The target was an HPt domain-containing protein from Candidatus Roizmanbacteria.

Target sequence: MPVDLNEYKQLYLETASDKLSEMTDLLSAVEQRHDPKAQADFHRLAHSIKSQSLVMGYYQLGLAGKILEALFRAVQKDQIKLDTNIFEIIKKTLNAMNQSLISIQSQQGELNLSHEIQSLEEHTKIRLLDP

Starting nanobody, numbered sequentially along the chain: DVQLVESGGGLVQPGGSLRLSCAYSGSIRSIIDMDWYRQAPGKERELVAGIDLLVGSPADSTNYADSVKGRFTISRDSAKNTVYLQMNSLKPEDTAVYYCNALTVRDYQASLYWGQGTQVTVSS

This is the structural model for those sequences.
């Protein structure tokens, strides 16, 4: 790879990893306290992961970010309530996204996140297809 | 496949307005998100505004980069299969090629389609 592209990739990986770590902490705050600031910060970070992943060509990571963004926007508007099952699914999704970053760093490309995305769709009101 | 065609770019004075259009066609039922990005010379492509098409969330939910909030408005006319970016109070810093994109999903797999871009130039 050209050196310039490698610099963008490394910066992306570092910042995305930091965002996922912060989102994991924020998720705990949302679960324990229903903290509105933690909800807003999680939404902002999911939005950032979506947009930066799409620019880098990591479309599965971008889609995961998009679904998490949409979910937390709905939570902020009191349109969706998170239960224990949904919290576990979000935790698994964040873990899978982090594994995808590790795979990218190992030059094996992003992972397929379709199972995690499907699980989010099945357990929330967020739907990917328009009937 | 999804096809995207941008239009409406041009040369405008600072403080002026432009409206960009993005006409979309093809497998449009798979589109879950449409965004405007921009890229100035020597800079990374950056998100400007987006519109959320996911079922089960508020219809036509929008978001904006901080640098354009209050000046730009994204909207959709689903009857015309067109997304718009109304750009008011334009600044020289808004000079860039503007790209429309569509995020699509099939079997929980994402694809991203880009238009060819339209140039916006804000000159003093």
């Amino acid at each position: 790879m050209p050196v310039d592209l490698n610099e963008y990739k490394q910066l992306y990986l570092e910042t995305a990893s930091d965002k996922l770590s912060e989102m994991t902490d924020l998720l705990s705050a949302v679960e324990q306290r229903h903290d509105p600031k933690a909800q807003a910060d999680f939404h902002r970070l999911a939005h950032s992961i979506k947009s930066q992943s799409l620019v880098m060509g990591y479309y599965q990571l971008g889609l995961a970010g998009k679904i998490l963004e949409a979910l937390f926007r709905a939570v902020q508007k009191d349109q969706i309530k998170l239960d224990t099952n949904i919290f576990e699914i979000i935790k698994k999704t964040l873990n899978a996204m982090n594994q995808s970053l590790i795979s990218i760093q190992s030059q094996q490309g992003e992972l397929n996140l379709s199972h995690e995305i499907q699980s989010l769709e099945e357990h929330t009101k967020i739907r990917l297809l328009d009937p | 496949d999804v096809q995207l065609v941008e239009s409406g770019g041009g040369l405008v004075q600072p403080g002026g307005s432009l409206r960009l259009s993005c006409a979309y066609s093809g497998s449009i039922r798979s589109i879950i998100d449409m965004d405007w990005y921009r890229q100035a010379p020597g800079k990374e492509r950056e998100l400007v505004a987006g519109i959320d098409l996911l079922v089960g969330s508020p219809a036509d939910s929008t978001n904006y980069a901080d640098s354009v909030k209050g000046r730009f408005t994204i909207s959709r006319d689903s009857a015309k299969n067109t997304v718009y970016l109304q750009m008011n109070s334009l600044k020289p810093e808004d000079t860039a090629v503007y790209y429309c994109n569509a995020l699509t999903v099939r079997d929980y797999q994402a694809s991203l389609y880009w238009g060819q871009g339209t140039q916006v130039t804000v000159s003093s």

All structures and binding effects described here were computed, and none was measured.

## Trial 1: Gly56 and Leu112

Phenylalanine in place of Gly56 in CDR2, with isoleucine in place of Leu112 in CDR3, was predicted to weaken binding. Glycine had only grazed target Lys125 and Ile126, whereas the ring lay against target Ala74, Gln79, Ile80 and Lys125. Isoleucine kept leucine's contacts with target Leu54 and Tyr59. These contacts did not explain the loss, and neither replacement was kept.

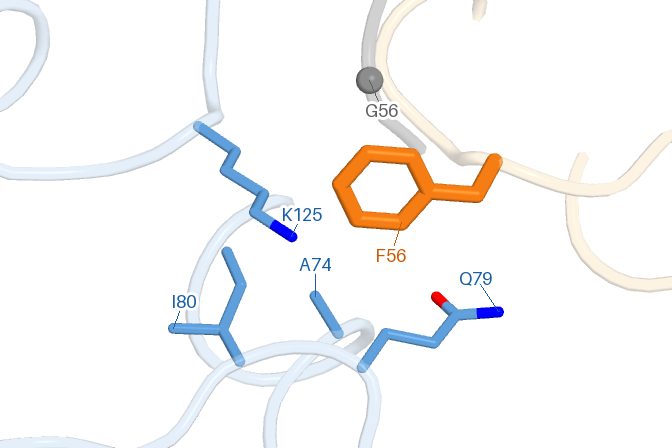
Phenylalanine (orange) in place of Gly56 (gray, old binder laid onto the new pose), with target Ala74, Gln79, Ile80 and Lys125 in blue. Dashes in these pictures mark polar contacts in a single prediction; the description keeps to bonds found in a majority of the models.

## Trial 2: Gly56 and Ser57

With serine in place of Gly56 and valine in place of Ser57, the modelled interaction got stronger. Both CDR2 positions had been at the fringe of the interface. Now Ser56 rested on target Ile126, and Val57 on target Gln79 and Lys125. The added packing may have helped, though neither replacement could be credited alone. Both entered the working design.

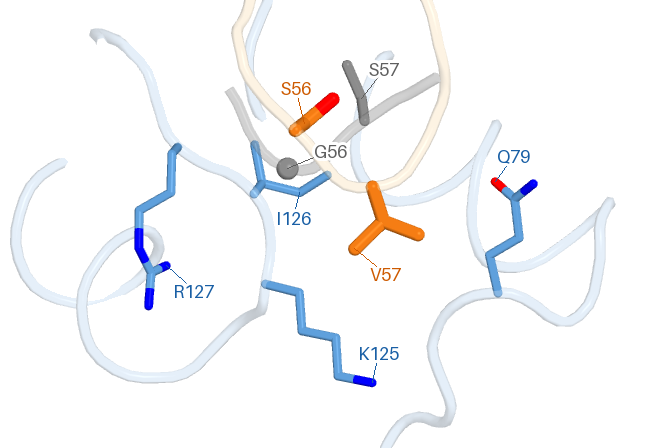
Serine in place of Gly56 and valine in place of Ser57, with target Gln79, Lys125, Ile126 and Arg127.

## Trial 3: Asp33

Valine in place of Asp33 made the modelled interaction much weaker. This CDR1 aspartate had formed salt bridges with target Lys50 and Lys66. Valine still touched Lys66 but offered no negative charge to balance the lysines, the likely cause of the loss. The salt bridge from binder Asp52 to target Arg73 also disappeared. Asp33 stayed.

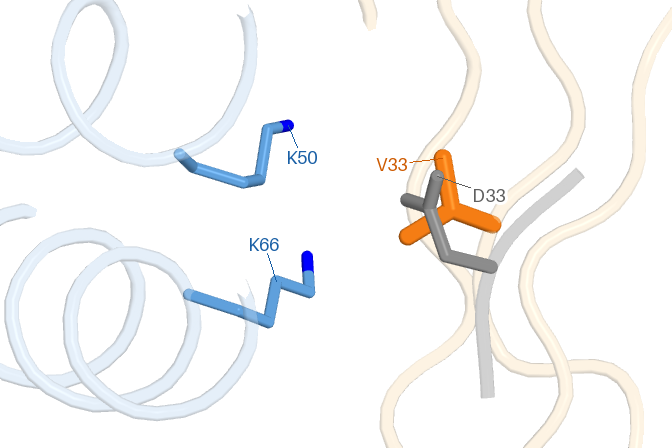
Valine in place of Asp33, with target Lys50 and Lys66.

## Trial 4: Leu112

Aspartate in place of Leu112 was predicted to weaken binding greatly. It hydrogen-bonded to target Tyr59 but gave up leucine's contact with target Leu54. The binder also shifted, and its Asp35 lost a salt bridge to target Lys50. A carboxylate is costly to pull out of water and probably suited this hydrophobic patch poorly. The replacement was dropped.

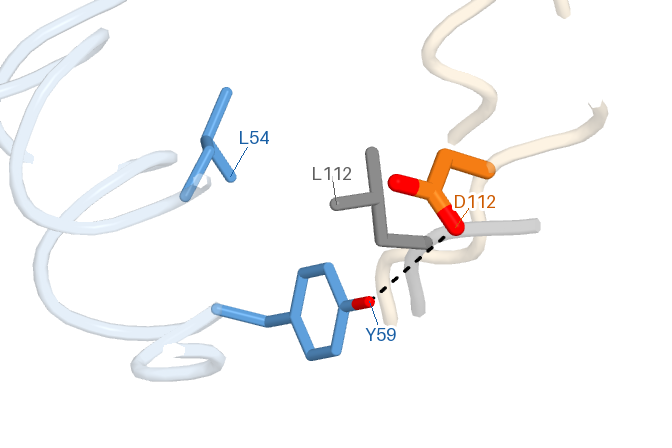
Aspartate in place of Leu112, with target Leu54 and Tyr59.

## Trial 5: Ala110

With histidine in place of Ala110, the modelled interaction got far weaker. The CDR3 alanine had nestled against target Tyr59 and Leu63, its backbone hydrogen-bonded to target Gln60. The variant could not be placed reliably, so a lack of room for the ring was only a guess. Alanine was retained.

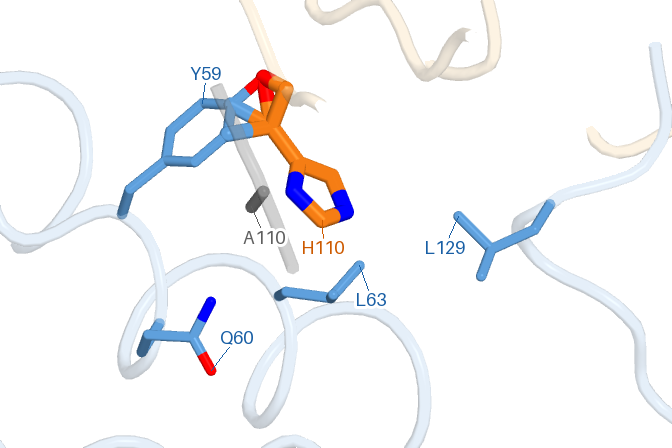
Histidine in place of Ala110, with target Tyr59, Gln60, Leu63 and Leu129.

## Trial 6: Ser111

Arginine in place of Ser111 left predicted binding about the same. Either side chain at this CDR3 position only brushed target Tyr59, and the new charge found no partner. Binder Val105 gained contact with target Leu128 and Leu129 without evident benefit. The working design kept serine.

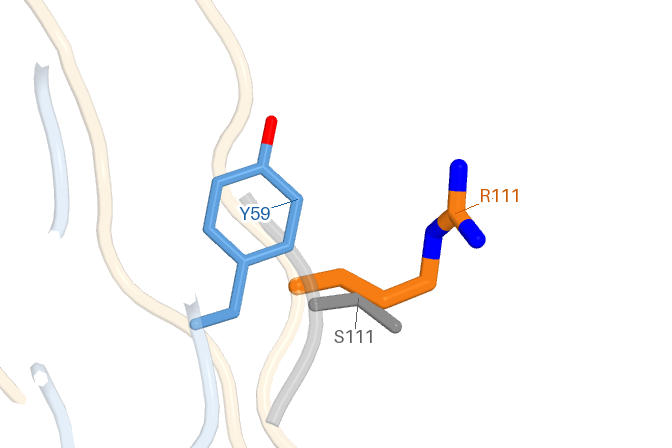
Arginine in place of Ser111, with target Tyr59.

## Trial 7: Leu112

Valine in place of Leu112 was predicted to strengthen binding. The shorter hydrophobic side chain stayed on target Tyr59 and let go of target Leu54. In the binder's framework, Tyr37 gained contact with target Ser51, and Trp114 with target Val55, although Asp52 lost its salt bridge to target Arg73. Valine may have let the framework settle closer, and it was carried forward.

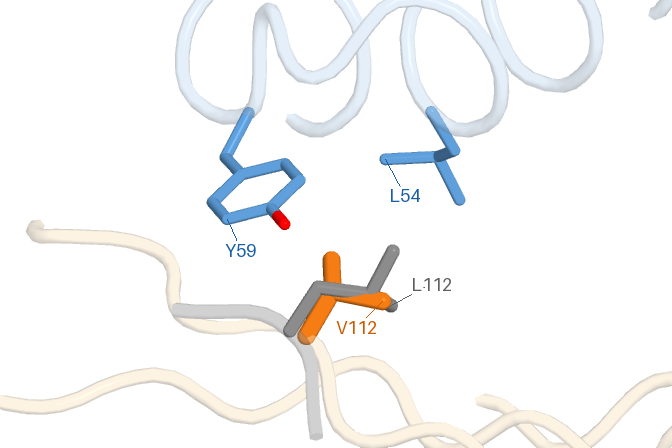
Valine in place of Leu112, with target Leu54 and Tyr59.

## Trial 8: Ser30 and Leu103

Isoleucine in place of Ser30 in CDR1 and tyrosine in place of Leu103 in CDR3 together made the modelled interaction much weaker. Serine had skimmed target Leu129, and isoleucine made no lasting contact. Tyrosine kept leucine's partners, target Leu54 and Lys66, added Gly62 and Leu63, and hydrogen-bonded to the target backbone at Tyr59 and Leu63.

However, binder Tyr37, Leu47 and Trp114 lost their respective contacts with target Ser51, His47 and Val55. The larger ring may have propped the framework away, but its effect was not isolated. Both replacements were discarded.

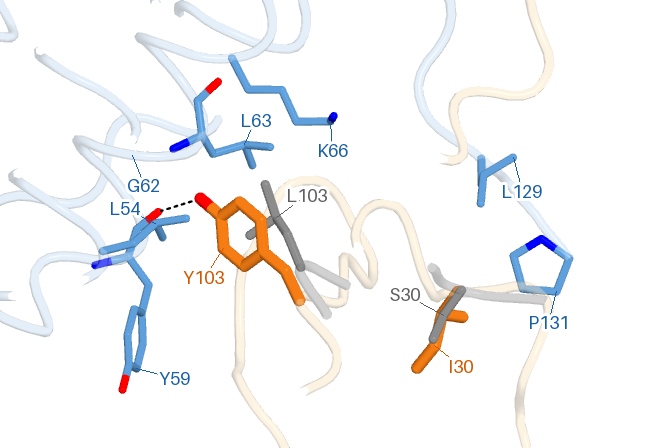
Tyrosine in place of Leu103 and isoleucine in place of Ser30, with target residues including Leu54, Tyr59, Leu63, Lys66 and Leu129.

## Trial 9: Pro58

With histidine in place of Pro58, the modelled interaction hardly changed. A glancing contact between this CDR2 position and target Gln79 became a hydrogen bond, while binder Ile32 and Val55 both lost touch with target Leu129. The gain and losses may have cancelled, and proline stayed.

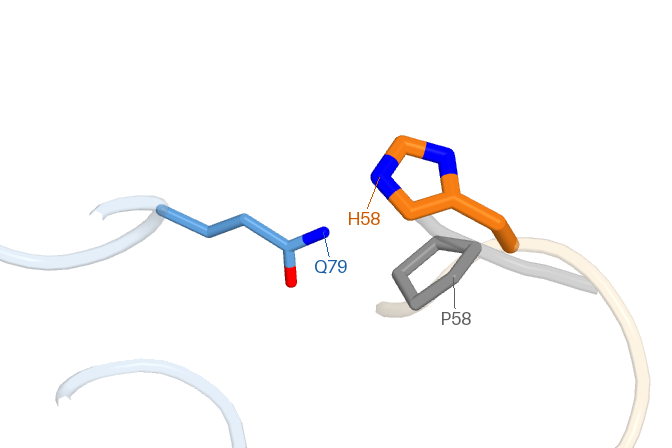
Histidine in place of Pro58, with target Gln79.

## Trial 10: Asn101

Glycine in place of Asn101 made little difference to predicted binding. The CDR3 asparagine had scarcely reached target Leu54, so removing its side chain presumably cost little. Glycine had no consistent partner, and binder Trp114 came away from target Val55. The replacement was not adopted.

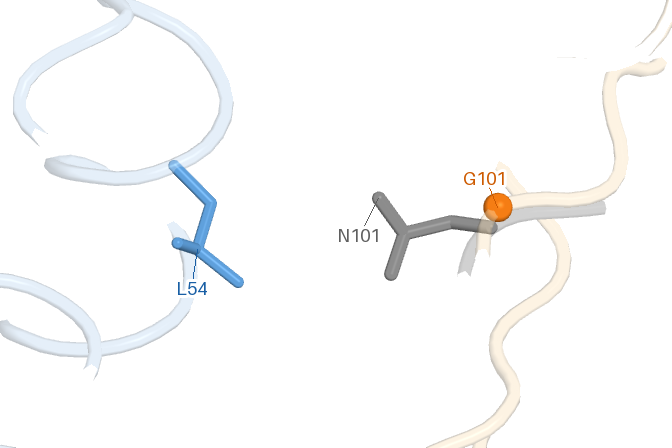
Glycine in place of Asn101, with target Leu54.

## Trial 11: Ile32

Tyrosine in place of Ile32 was predicted to weaken binding sharply. The CDR1 isoleucine had lain against target Leu128 and Leu129, in the loop near the C-terminus, while tyrosine reached only Leu128. A long ring with a polar tip probably fitted these leucines less well than a compact aliphatic group. Binder Asp52 regained its salt bridge to target Arg73, but that did not compensate, and Ile32 remained.

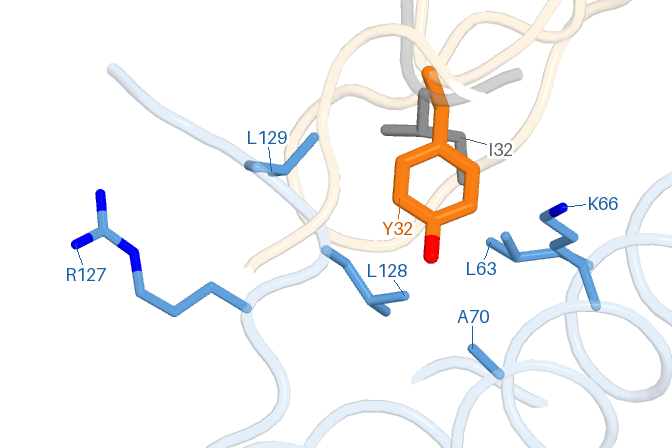
Tyrosine in place of Ile32, with target Leu63, Lys66, Ala70, Arg127, Leu128 and Leu129.

## Trial 12: Asp52

With tryptophan in place of Asp52 in CDR2, the modelled interaction got much weaker. The indole spread over target Lys66, Glu69, Ala70 and Arg73, but aspartate's salt bridge to Lys66 was gone. Binder Leu54 also left target Lys66, and binder Val55 left target Leu129. On this charged helical surface, bulk appeared to be a poor substitute for a matching charge. Asp52 was kept.

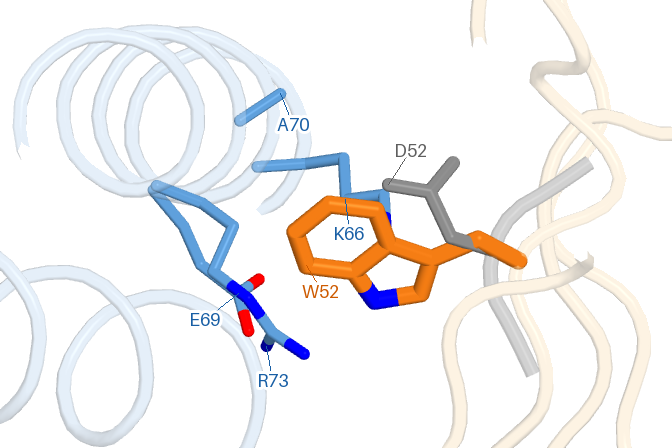
Tryptophan in place of Asp52, with target Lys66, Glu69, Ala70 and Arg73.

## Trial 13: Ser56 and Val112

Glycine in place of Ser56, combined with asparagine in place of Val112, weakened the modelled interaction. Ser56 by then had no stable contact, and glycine only grazed target Lys125. Asparagine touched target Leu54 as well as Tyr59, while binder Ile32 lost target Leu129. A polar amide may have been ill suited to the hydrophobic patch, though glycine could also have contributed. The working design was unchanged.

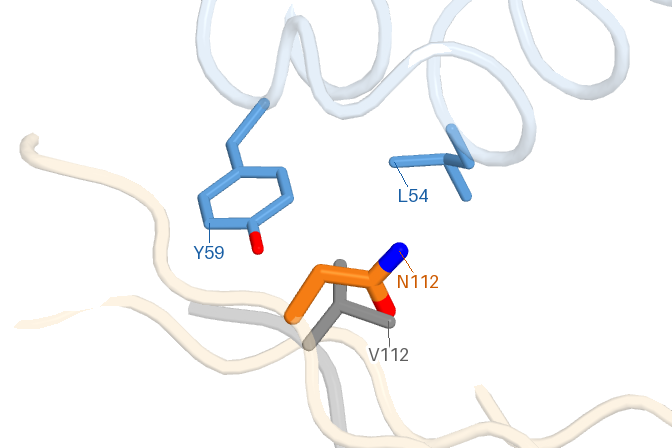
Asparagine in place of Val112, with target Leu54 and Tyr59.

## Trial 14: Leu103

Alanine in place of Leu103 was predicted to weaken binding greatly. Leucine had spanned target Leu54 and Lys66, whereas the methyl group barely reached the former. CDR1 contacts changed too: binder Ile32 traded target Leu128 and Leu129 for Lys66, and binder Asp35 lost its salt bridge to target Lys50. Leucine probably filled a space that kept its neighbors aligned, and it was retained.

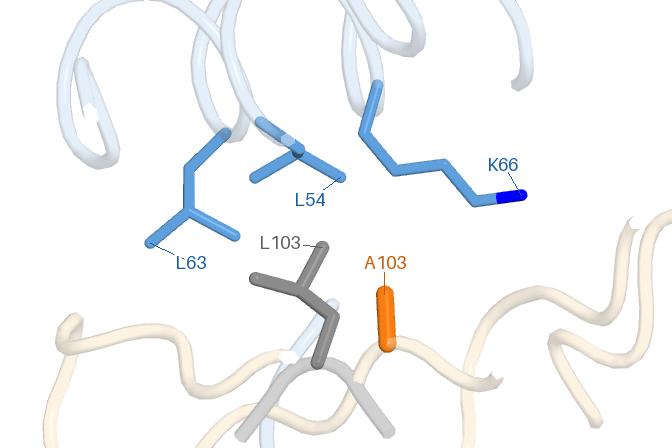
Alanine in place of Leu103, with target Leu54, Leu63 and Lys66.

## Trial 15: Asp33 and Ala110

With tyrosine in place of Asp33 and methionine in place of Ala110, the modelled interaction got far weaker. No dependable arrangement of the complex emerged, so new contacts could not be read. The pair removed a charge facing target Lys50 and Lys66 and added bulk beside target Tyr59 and Leu63. Earlier trials made either a plausible cause, and neither was kept.

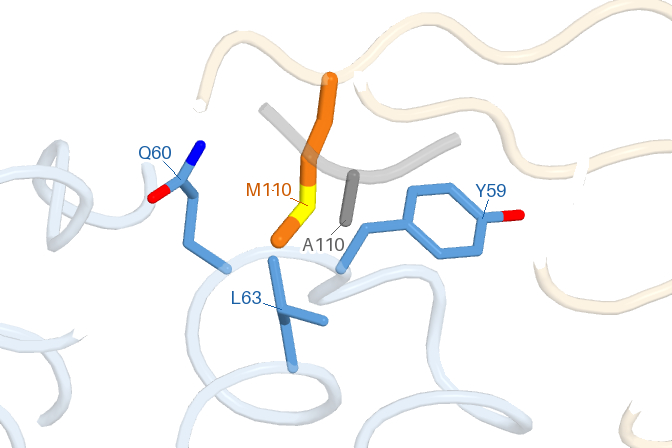
Methionine in place of Ala110, with target Tyr59, Gln60 and Leu63.

## Trial 16: Val55

Proline in place of the binder's Val55 made the modelled interaction stronger. The CDR2 valine had touched target Leu129 and Asp130 and shared a backbone hydrogen bond with target Arg127. Proline, which has no backbone NH, lacked that bond but lay along the whole stretch from Arg127 to Asp130. Binder Ile32 lost contact with target Leu129. Removing valine's branched side chain may have eased the fit against this loop. Pro55 joined the working design.

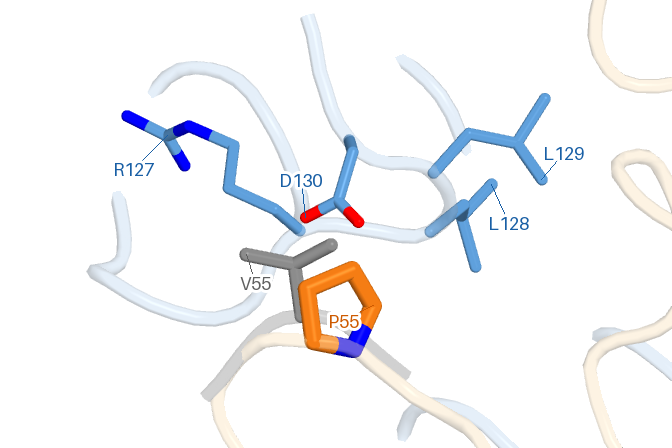
Proline in place of Val55, with target Arg127, Leu128, Leu129 and Asp130.

## Trial 17: Pro55

Glycine in place of Pro55 left the modelled interaction essentially level. The ring's packing vanished, but glycine formed backbone hydrogen bonds with target Arg127 and Leu128, as did binder Ser56 with target Arg127. Backbone pairing apparently stood in for packing, suggesting that proline's rigidity was not essential. The working design kept proline.

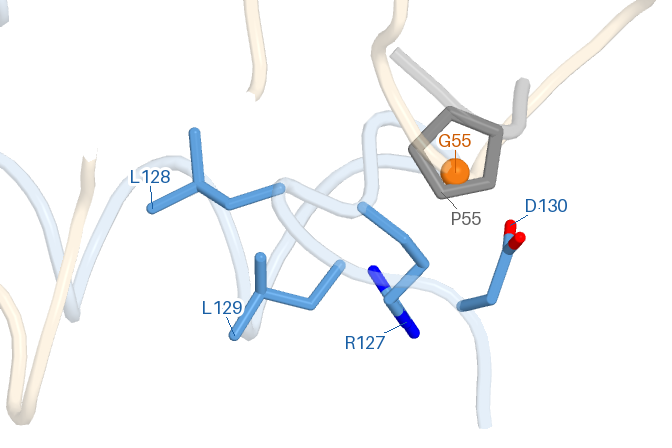
Glycine in place of Pro55, with target Arg127, Leu128, Leu129 and Asp130.

## Trial 18: Ser30 and Gln109

Methionine in place of Ser30 and threonine in place of Gln109 were together predicted to leave binding much as it was. Methionine, like serine, only skimmed target Leu129. In CDR3, the shorter threonine kept glutamine's hydrogen bond to target Ser114 but lost the one to target Asn112. Neither replacement was carried forward.

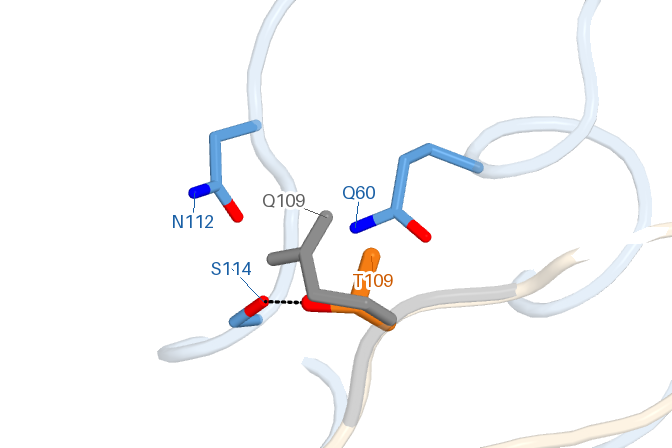
Threonine in place of Gln109, with target Gln60, Asn112 and Ser114.

## The final design

The best design carried serine in place of Gly56, valine in place of Ser57, valine in place of Leu112 and proline in place of Val55. Its modelled interaction was far stronger than the starting nanobody's, and its interface was predicted with confidence.

Final sequence: DVQLVESGGGLVQPGGSLRLSCAYSGSIRSIIDMDWYRQAPGKERELVAGIDLLPSVPADSTNYADSVKGRFTISRDSAKNTVYLQMNSLKPEDTAVYYCNALTVRDYQASVYWGQGTQVTVSS

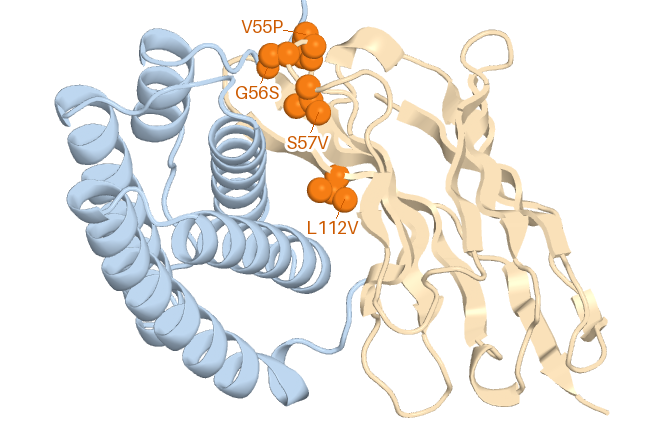
The final complex, with the target pale blue, the binder pale orange and the side chains that differ from the start as orange spheres.

## What the predictions favored

The predictions favored acidic binder residues facing target Lys50 and Lys66. Asp33, Asp35 and Asp52 supplied these salt bridges, and hydrophobic replacements at 33 or 52 were very costly.

Around them, the favored binder side chains were nonpolar and modest in size: Ile32 on target Leu128, Leu103 between target Leu54 and Lys66, Ala110 against target Tyr59 and Leu63, and Val112 on target Tyr59. Along the target's C-terminal loop, proline or glycine served at binder position 55, alongside the Ser56 and Val57 pair. Binder Tyr108 lay along the target helix from Ser114 to Glu121 but was never varied.

The predictions argued against tyrosine at binder position 32, alanine at 103, histidine at 110 and aspartate at 112. Paired trials also cast doubt on tyrosine at 103 and asparagine at 112. No trial that introduced a large aromatic side chain strengthened predicted binding, even when the ring touched more of the target.